# Nanobody substitutions at the surface of a bacterial HEPN domain

The target was a bacterial Swt1-like HEPN domain-containing protein, of which the sequence used may represent a single domain. The site was largely helical and drew on both ends of the chain. All structures and binding outcomes described here were computational predictions, not experimental measurements.

Target sequence: MATVYVAIAAFENTVREFVSKRLLEIVGADWWKSAVPEKIRTRAETRMAQEAKVRWHTPRGDEPLNYTEFGDLASIMANNWQHFENHLESQDWTRQIMSTLERSRNVIMHSGELGLQDVERIGTAIRDWIRQVGA

Starting nanobody (VHH) sequence: EVQLVESGGGLVQPGGSLRLSCTASGMTSDIFNMGWYRQAPGNQRELAATISLNRYTIYADSVKGRFTISRDKNTVYLQMNSLKPEDTAVYYCHLLLLGPYGGFVDYWGQGTQVTVSS

Structure prediction before any mutation:
Amino acid sequence: MATVYVAIAAFENTVREFVSKRLLEIVGADWWKSAVPEKIRTRAETRMAQEAKVRWHTPRGDEPLNYTEFGDLASIMANNWQHFENHLESQDWTRQIMSTLERSRNVIMHSGELGLQDVERIGTAIRDWIRQVGA
Amino acid sequence: EVQLVESGGGLVQPGGSLRLSCTASGMTSDIFNMGWYRQAPGNQRELAATISLNRYTIYADSVKGRFTISRDKNTVYLQMNSLKPEDTAVYYCHLLLLGPYGGFVDYWGQGTQVTVSS
Repeated sequence: MATVYVAIAAFENTVREFVSKRLLEIVGADWWKSAVPEKIRTRAETRMAQEAKVRWHTPRGDEPLNYTEFGDLASIMANNWQHFENHLESQDWTRQIMSTLERSRNVIMHSGELGLQDVERIGTAIRDWIRQVGA
Repeated sequence: EVQLVESGGGLVQPGGSLRLSCTASGMTSDIFNMGWYRQAPGNQRELAATISLNRYTIYADSVKGRFTISRDKNTVYLQMNSLKPEDTAVYYCHLLLLGPYGGFVDYWGQGTQVTVSS
């Protein structure tokens, strides 16, 4: 399970980079404030501030985007669909991939185990994303 | 057909440094993740460090700040500084590919012994 959990974390970062690069390019330097829904922005900034107070624990990073999760990323892309539609198959396809990865990560965190078919589904979802998006 | 060639292990005093390397060849698809897992006697194999295709790194808490992972195409390096006796383990190179028909395909090196002893 450790190798699968690591793969999910790496993929989540890949999606974050895709979202940030796309919005920075099209919306500009103010994209975090202007293109990210307020609830998501506020929640990520709160998580970031709370982790900064726990100095004995290594924080996720110094940017608020690092404190978003798969569900947040799906919502950001859906709210800005005109900027993503040329790269993604559909909103439903995108939400399904993000939901699949989020559920699997949560199962590993709570019970520590996934079935073989679930692991195969994760690998397929990641490959399909990379093929479609190019990164 | 996939081959992993590991090097750089050995015996070192506490506070010393070692650099591990692992070169992968024979792959038919892109490498999604590369890294190092370690296993001390009587313990389960655990993460030490990994690096993804887009250079995202993940470290075990026990090695953060002391170990640095880097990647040059199909070769991964682990710079291990400020080594402690608890870092003594067999270090396994790990390679993760995305399968051509879905899923993951992973490969493990033979392992290289790191011993930190005064």

Residues are numbered sequentially along each chain, not by an antibody numbering scheme. The site comprised target residues in the helical stretches T3 to E17 and V119 to I130, together with loop residues T58 and A135. Each trial modified the best binder so far, termed the parent sequence, and was compared with it.

## Trial 1

The substitution S to I at position 52, in CDR2, greatly worsened predicted binding. Binder S52 had only grazed target A10, and with isoleucine the complex could not be modelled reliably. A larger, branched side chain may not have fitted so close to the helix. The parent sequence was retained.

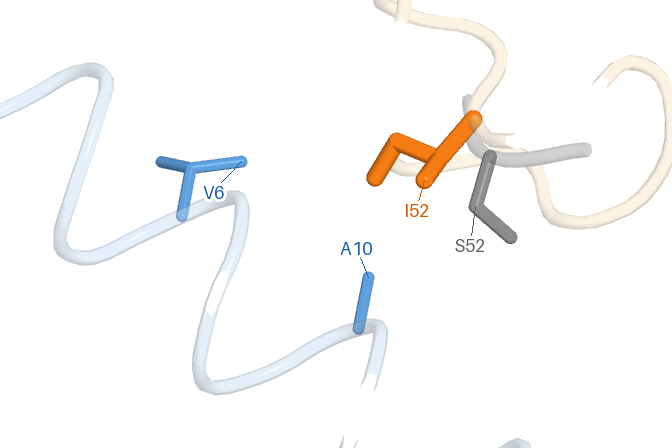
S to I at position 52 near target V6 and A10, with the old side chain in gray, the new one in orange and target residues in blue. Each close-up shows one of several predicted models, with close polar atoms joined by dashes; some don't hold up in repeat predictions, and the text doesn't count them.

## Trial 2

In the variant with L to F at position 98 and D to N at position 106, both in CDR3, predicted recognition of the target improved. Binder F98 kept the leucine's contacts with target I126 and R127 and also reached I130. Binder N106 formed a hydrogen bond with target T3, whereas the aspartate had made no persistent contact.

Elsewhere, binder L47 left target V6, binder K64 left target T58, and the backbone of binder P100 lost its hydrogen bond to target R127. Broader nonpolar coverage or the new polar contact could have outweighed these losses, but the contributions were not separated. Both substitutions were carried forward.

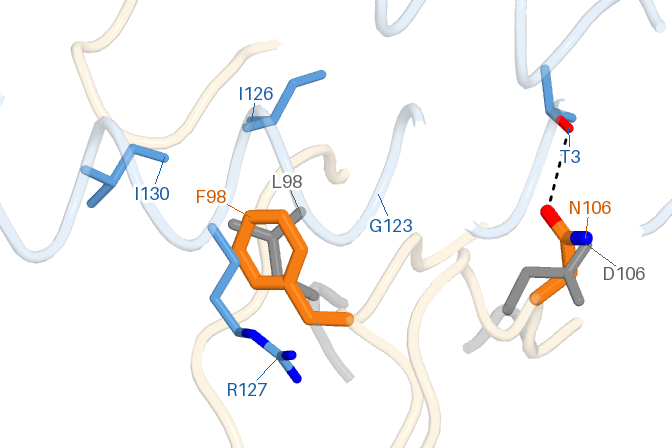
L to F at position 98 and D to N at position 106, with target T3, I126, R127 and I130.

## Trial 3

Carrying N to H at position 54 (CDR2) and G to E at position 99 (CDR3), the binder was severely impaired in predicted binding. Binder N54 had hydrogen-bonded to target T14 and E17, while binder G99 lay at the edge of target R127. The variant had no dependable binding geometry. Either the bulkier histidine or the replacement of a flexible glycine with a charged residue could have been responsible, and neither was kept.

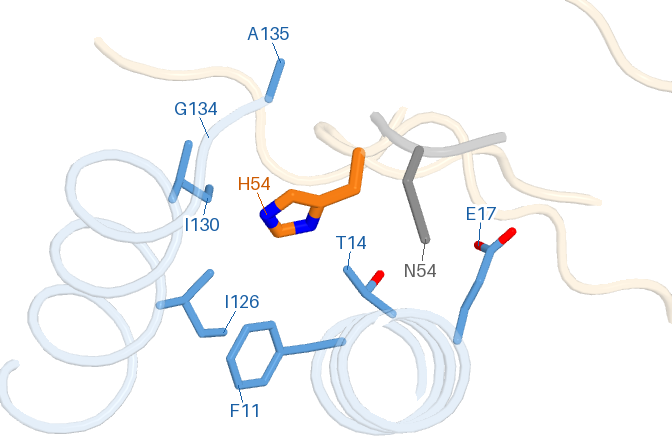
N to H at position 54, with surrounding target residues including T14, E17 and I130.

## Trial 4

With G to A at position 99, predicted binding stayed about where it was. Alanine, like glycine, made only marginal contact with target R127, although binder N54 lost its hydrogen bond to target E17. The loop evidently tolerated a methyl group here without benefiting from it. The parent sequence was retained.

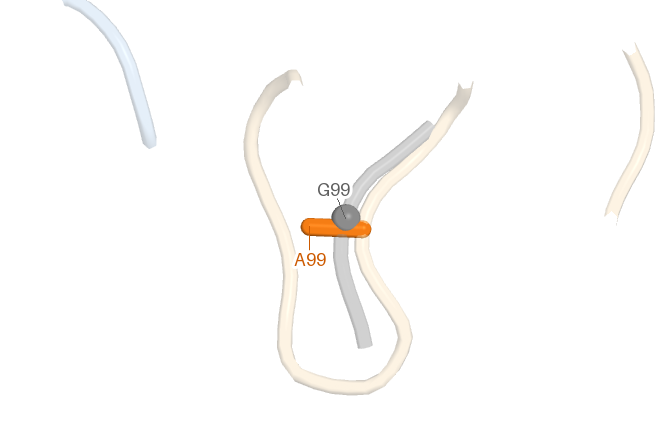
G to A at position 99, with no target residue near enough to be drawn.

## Trial 5

The predicted effect of F to Y at position 32 (CDR1) together with F to E at position 98 was strongly negative. Binder F32 had rested against target A7, A10, F11, I126 and I130, and binder F98 against target I126, R127 and I130. The variant could not be placed on the target with confidence. Both substitutions brought polar groups to a mostly nonpolar patch, where shedding water would probably be costly, and both were discarded.

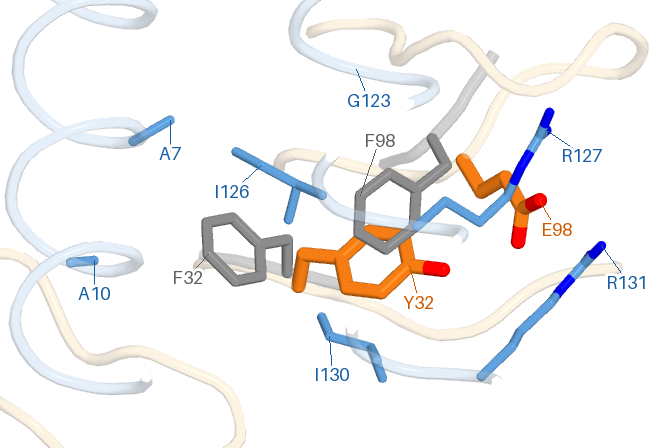
F to Y at position 32 and F to E at position 98, overlaid on the earlier design's pose, with target A7, A10, I126, R127 and I130.

## Trial 6

The substitution N to L at position 33, in CDR1, improved predicted binding. Asparagine had only brushed target V6, A7 and A10, whereas leucine settled against V6 and A7. A nonpolar side chain plausibly matched these small aliphatic residues better than an amide.

Binder L47 regained target V6, and binder N106 added packing against target T3. Binder Y37 and T50 lost contact with target T3 and V6, respectively, and binder N54 lost its hydrogen bond to target E17. This variant became the parent sequence.

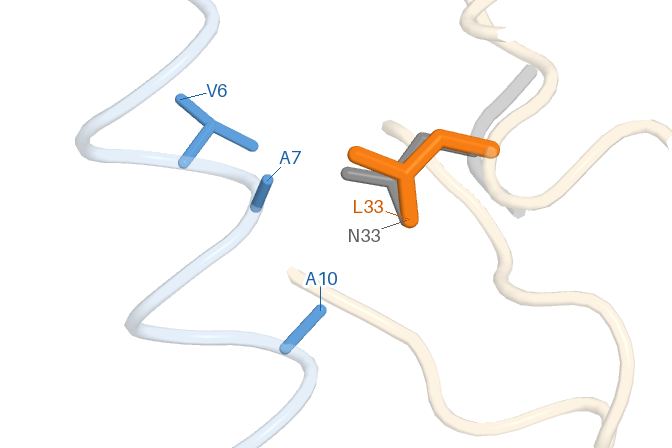
N to L at position 33, with target V6, A7 and A10.

## Trial 7

In the variant with S to A at position 52, predicted recognition was about equal to that of the parent sequence. Serine had no stable target contact, and alanine only just reached target A10. Together with trial 1, this suggested that small size mattered more here than the hydroxyl group. The substitution was not adopted.

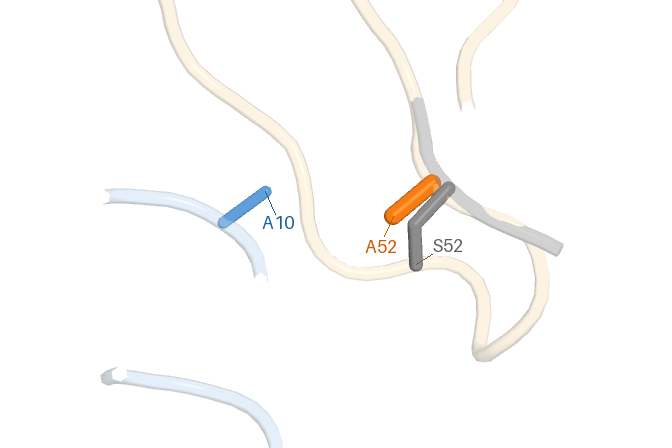
S to A at position 52, beside target A10.

## Trial 8

Carrying L to Y at position 96 and F to Y at position 98, both in CDR3, the binder was predicted to bind less well. Binder Y96 pressed against target A7, which the leucine had only skimmed along with T3. Binder Y98 kept target R127 but exchanged I126 for G123.

Binder F104 shifted from target A7 and I122 to I126, and the backbone hydrogen bond between binder G103 and target E120 disappeared. The added bulk and hydroxyl groups may have displaced CDR3. The parent sequence was retained.

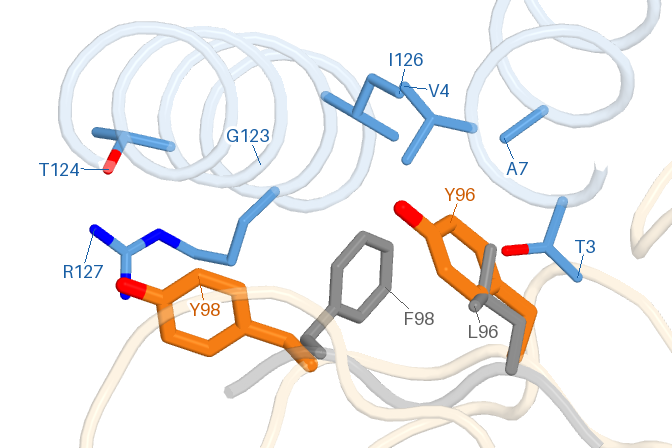
L to Y at position 96 and F to Y at position 98, with target T3, A7, G123, I126 and R127.

## Trial 9

With N to T at position 54, predicted binding got better. In this parent sequence, the asparagine lay against target A135. Threonine hydrogen-bonded to target T14 and made close contact with both T14 and I130. Its pairing of a hydroxyl with a methyl group appeared to suit this boundary between polar and nonpolar surface. The substitution was carried forward.

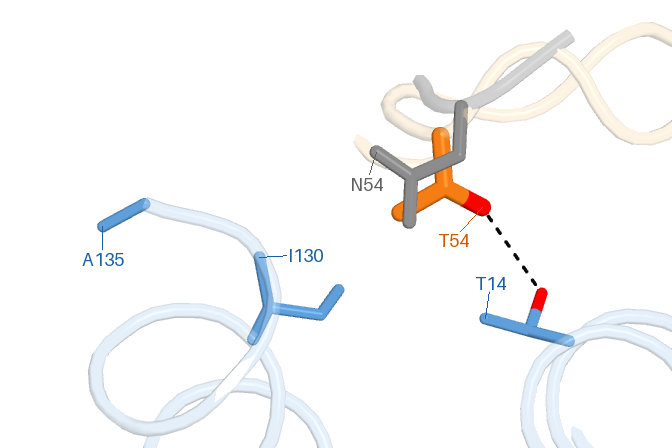
N to T at position 54, with target T14, I130 and A135.

## Trial 10

The predicted effect of Y to R at position 101, in CDR3, was essentially neutral. Tyrosine had no lasting target contact, and arginine made only glancing contact with target E120 and T124, without an evident salt bridge. Binder G102 gained backbone hydrogen bonds to target G123 and T124, while binder G103 lost its bond to target E120. These changes may have offset one another. The parent sequence was retained.

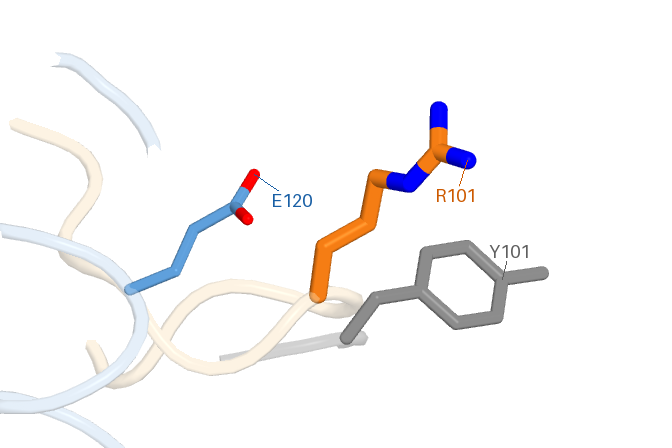
Y to R at position 101, near target E120.

## Trial 11

The substitutions I to L at position 58 (CDR2) and F to I at position 98 worsened predicted binding. Binder I58 had sat against target A9 and A10, but leucine only grazed V6 and A9. Binder I98 kept target I126 and R127 and added G123.

Binder L96, P100 and F104 gained contacts with target T3, R127 and V4, respectively. However, binder T54 left target I130, binder Y56 left target E17, and binder G103 lost its backbone bond to target E120. A looser CDR2 fit may have contributed, although neither substitution was isolated. Both were discarded.

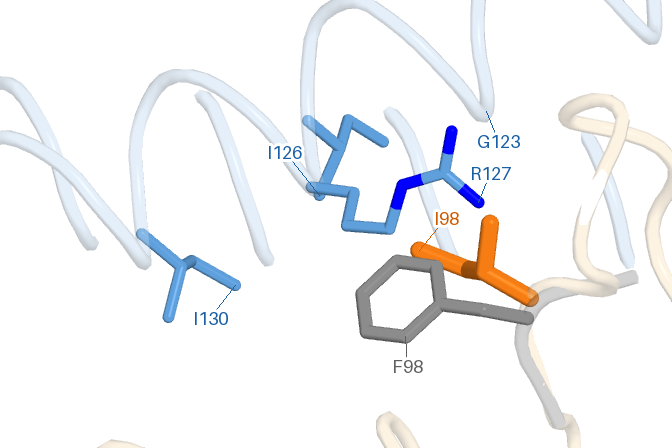
F to I at position 98, with target G123, I126, R127 and I130.

## Trial 12

In the variant with F to D at position 98, predicted recognition was far poorer than in the parent sequence. Aspartate stayed against target R127 but lost I126. Binder F32 also left target A7, and binder T54 left target I130. The neighbouring positive charge apparently could not compensate for the loss of nonpolar surface, consistent with the glutamate variant in trial 5. The parent sequence was retained.

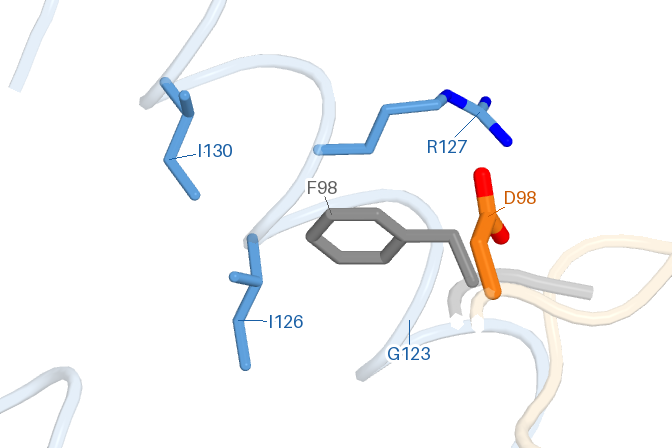
F to D at position 98, with target G123, I126, R127 and I130.

## Trial 13

Carrying S to A at position 52 and L to P at position 97 (CDR3), the binder improved in predicted binding. Serine had lightly touched target A10 and T14, and alanine brushed only A10. Neither residue at position 97 engaged the target consistently, so direct contacts did not explain the gain.

Elsewhere, binder F32, L53 and F98 gained target F11, I130 and G123, respectively, while binder Y56 lost a hydrogen bond to target N13. Proline may have favourably constrained CDR3, but it was never tested alone, and the neutral alanine result in trial 7 came from an earlier parent sequence. Both substitutions were carried forward.

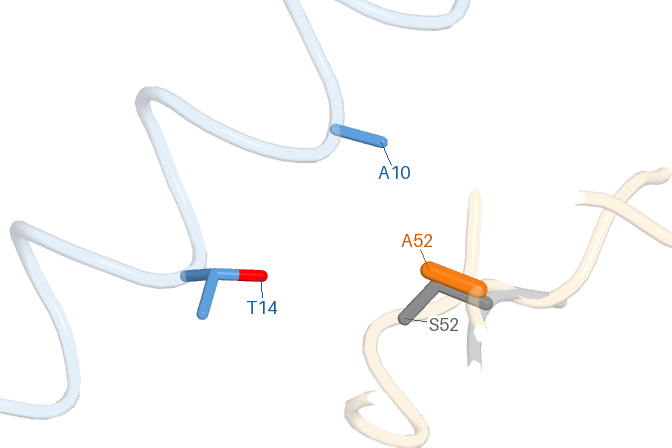
S to A at position 52, with target A10 and T14.

## Trial 14

With F to L at position 104 and N to D at position 106, both in CDR3, predicted binding was about unchanged. Binder L104 kept target G123 but lost the phenylalanine's contacts with A7 and I122. Binder D106 preserved both the hydrogen bond and the packing at target T3. The outer contacts of the ring may have been dispensable, or the substitutions may have compensated for each other. The parent sequence was retained.

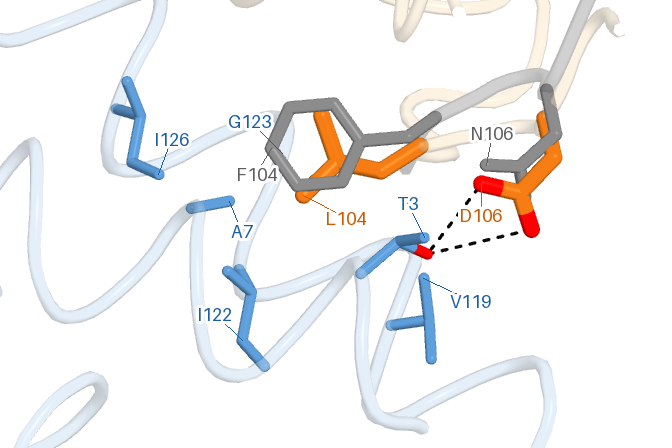
F to L at position 104 and N to D at position 106, with target T3, A7, I122 and G123.

## Trial 15

The predicted effect of L to V at position 33 was negative. Leucine had fitted against target V6 and A7, whereas valine only skimmed A7 and A10. Binder T50 regained target V6, but binder N106 lost its packing against target T3. Valine was nonpolar but probably too short to fill the space, and it was not adopted.

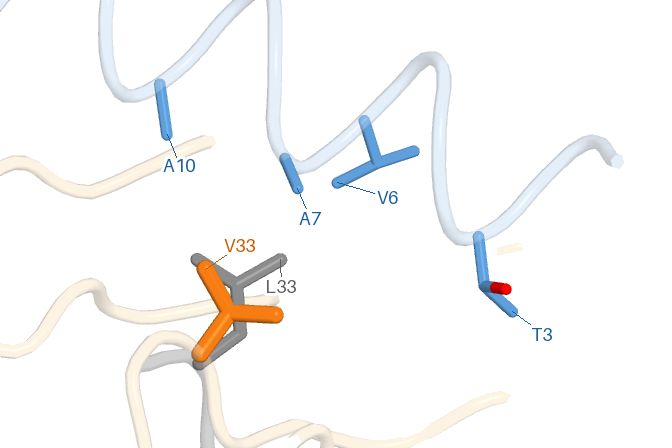
L to V at position 33, with target T3, V6, A7 and A10.

## Final design and requirements of the site

The best design was that of trial 13, which had a confidently modelled interface and was predicted to bind far better than the starting nanobody. It carried N to L at position 33, S to A at 52, N to T at 54, L to P at 97, L to F at 98 and D to N at 106.

Final sequence: EVQLVESGGGLVQPGGSLRLSCTASGMTSDIFLMGWYRQAPGNQRELAATIALTRYTIYADSVKGRFTISRDKNTVYLQMNSLKPEDTAVYYCHLLPFGPYGGFVNYWGQGTQVTVSS

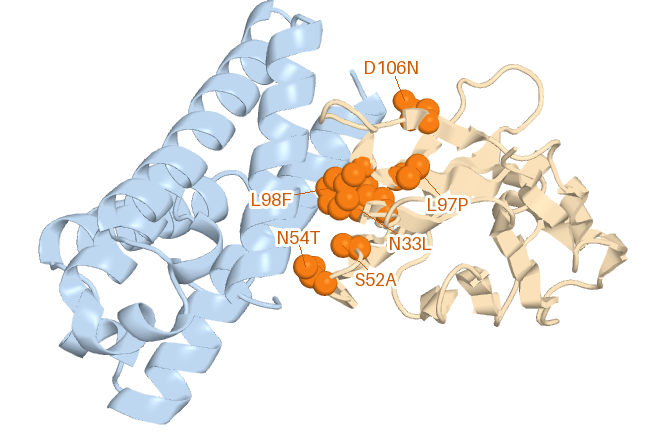
The final complex, with the target in pale blue, the binder in pale orange and side chains that differ from the start as orange spheres.

Overall, the predictions favoured close nonpolar coverage of both helical stretches. Binder F32 spanned target A7, F11, I126 and I130, and binder F98 covered target G123, I126 and R127. Binder position 33 favoured leucine, which was both nonpolar and long enough to fit against target V6 and A7. Binder L47, L53, Y56, I58 and F104 extended this surface, although leucine was tolerated at 104 alongside aspartate at 106.

Polar contacts were modelled at the margins. Threonine was favoured at binder position 54, facing target T14 and I130, and the backbone of binder G103 bonded to target E120. Either asparagine or aspartate at binder position 106 could hydrogen-bond to target T3, which binder H94 and W108 also contacted. Binder position 52 suited a small residue, and proline at 97 was favourable in combination with alanine there.

The predictions argued most clearly against branched bulk at binder position 52, an acidic residue at 98, and a shorter or polar residue at 33. Tyrosine at 32, 96 or 98, histidine at 54, leucine at 58, isoleucine at 98 and glutamate at 99 appeared only in unfavourable pairs, so their individual effects remained unresolved.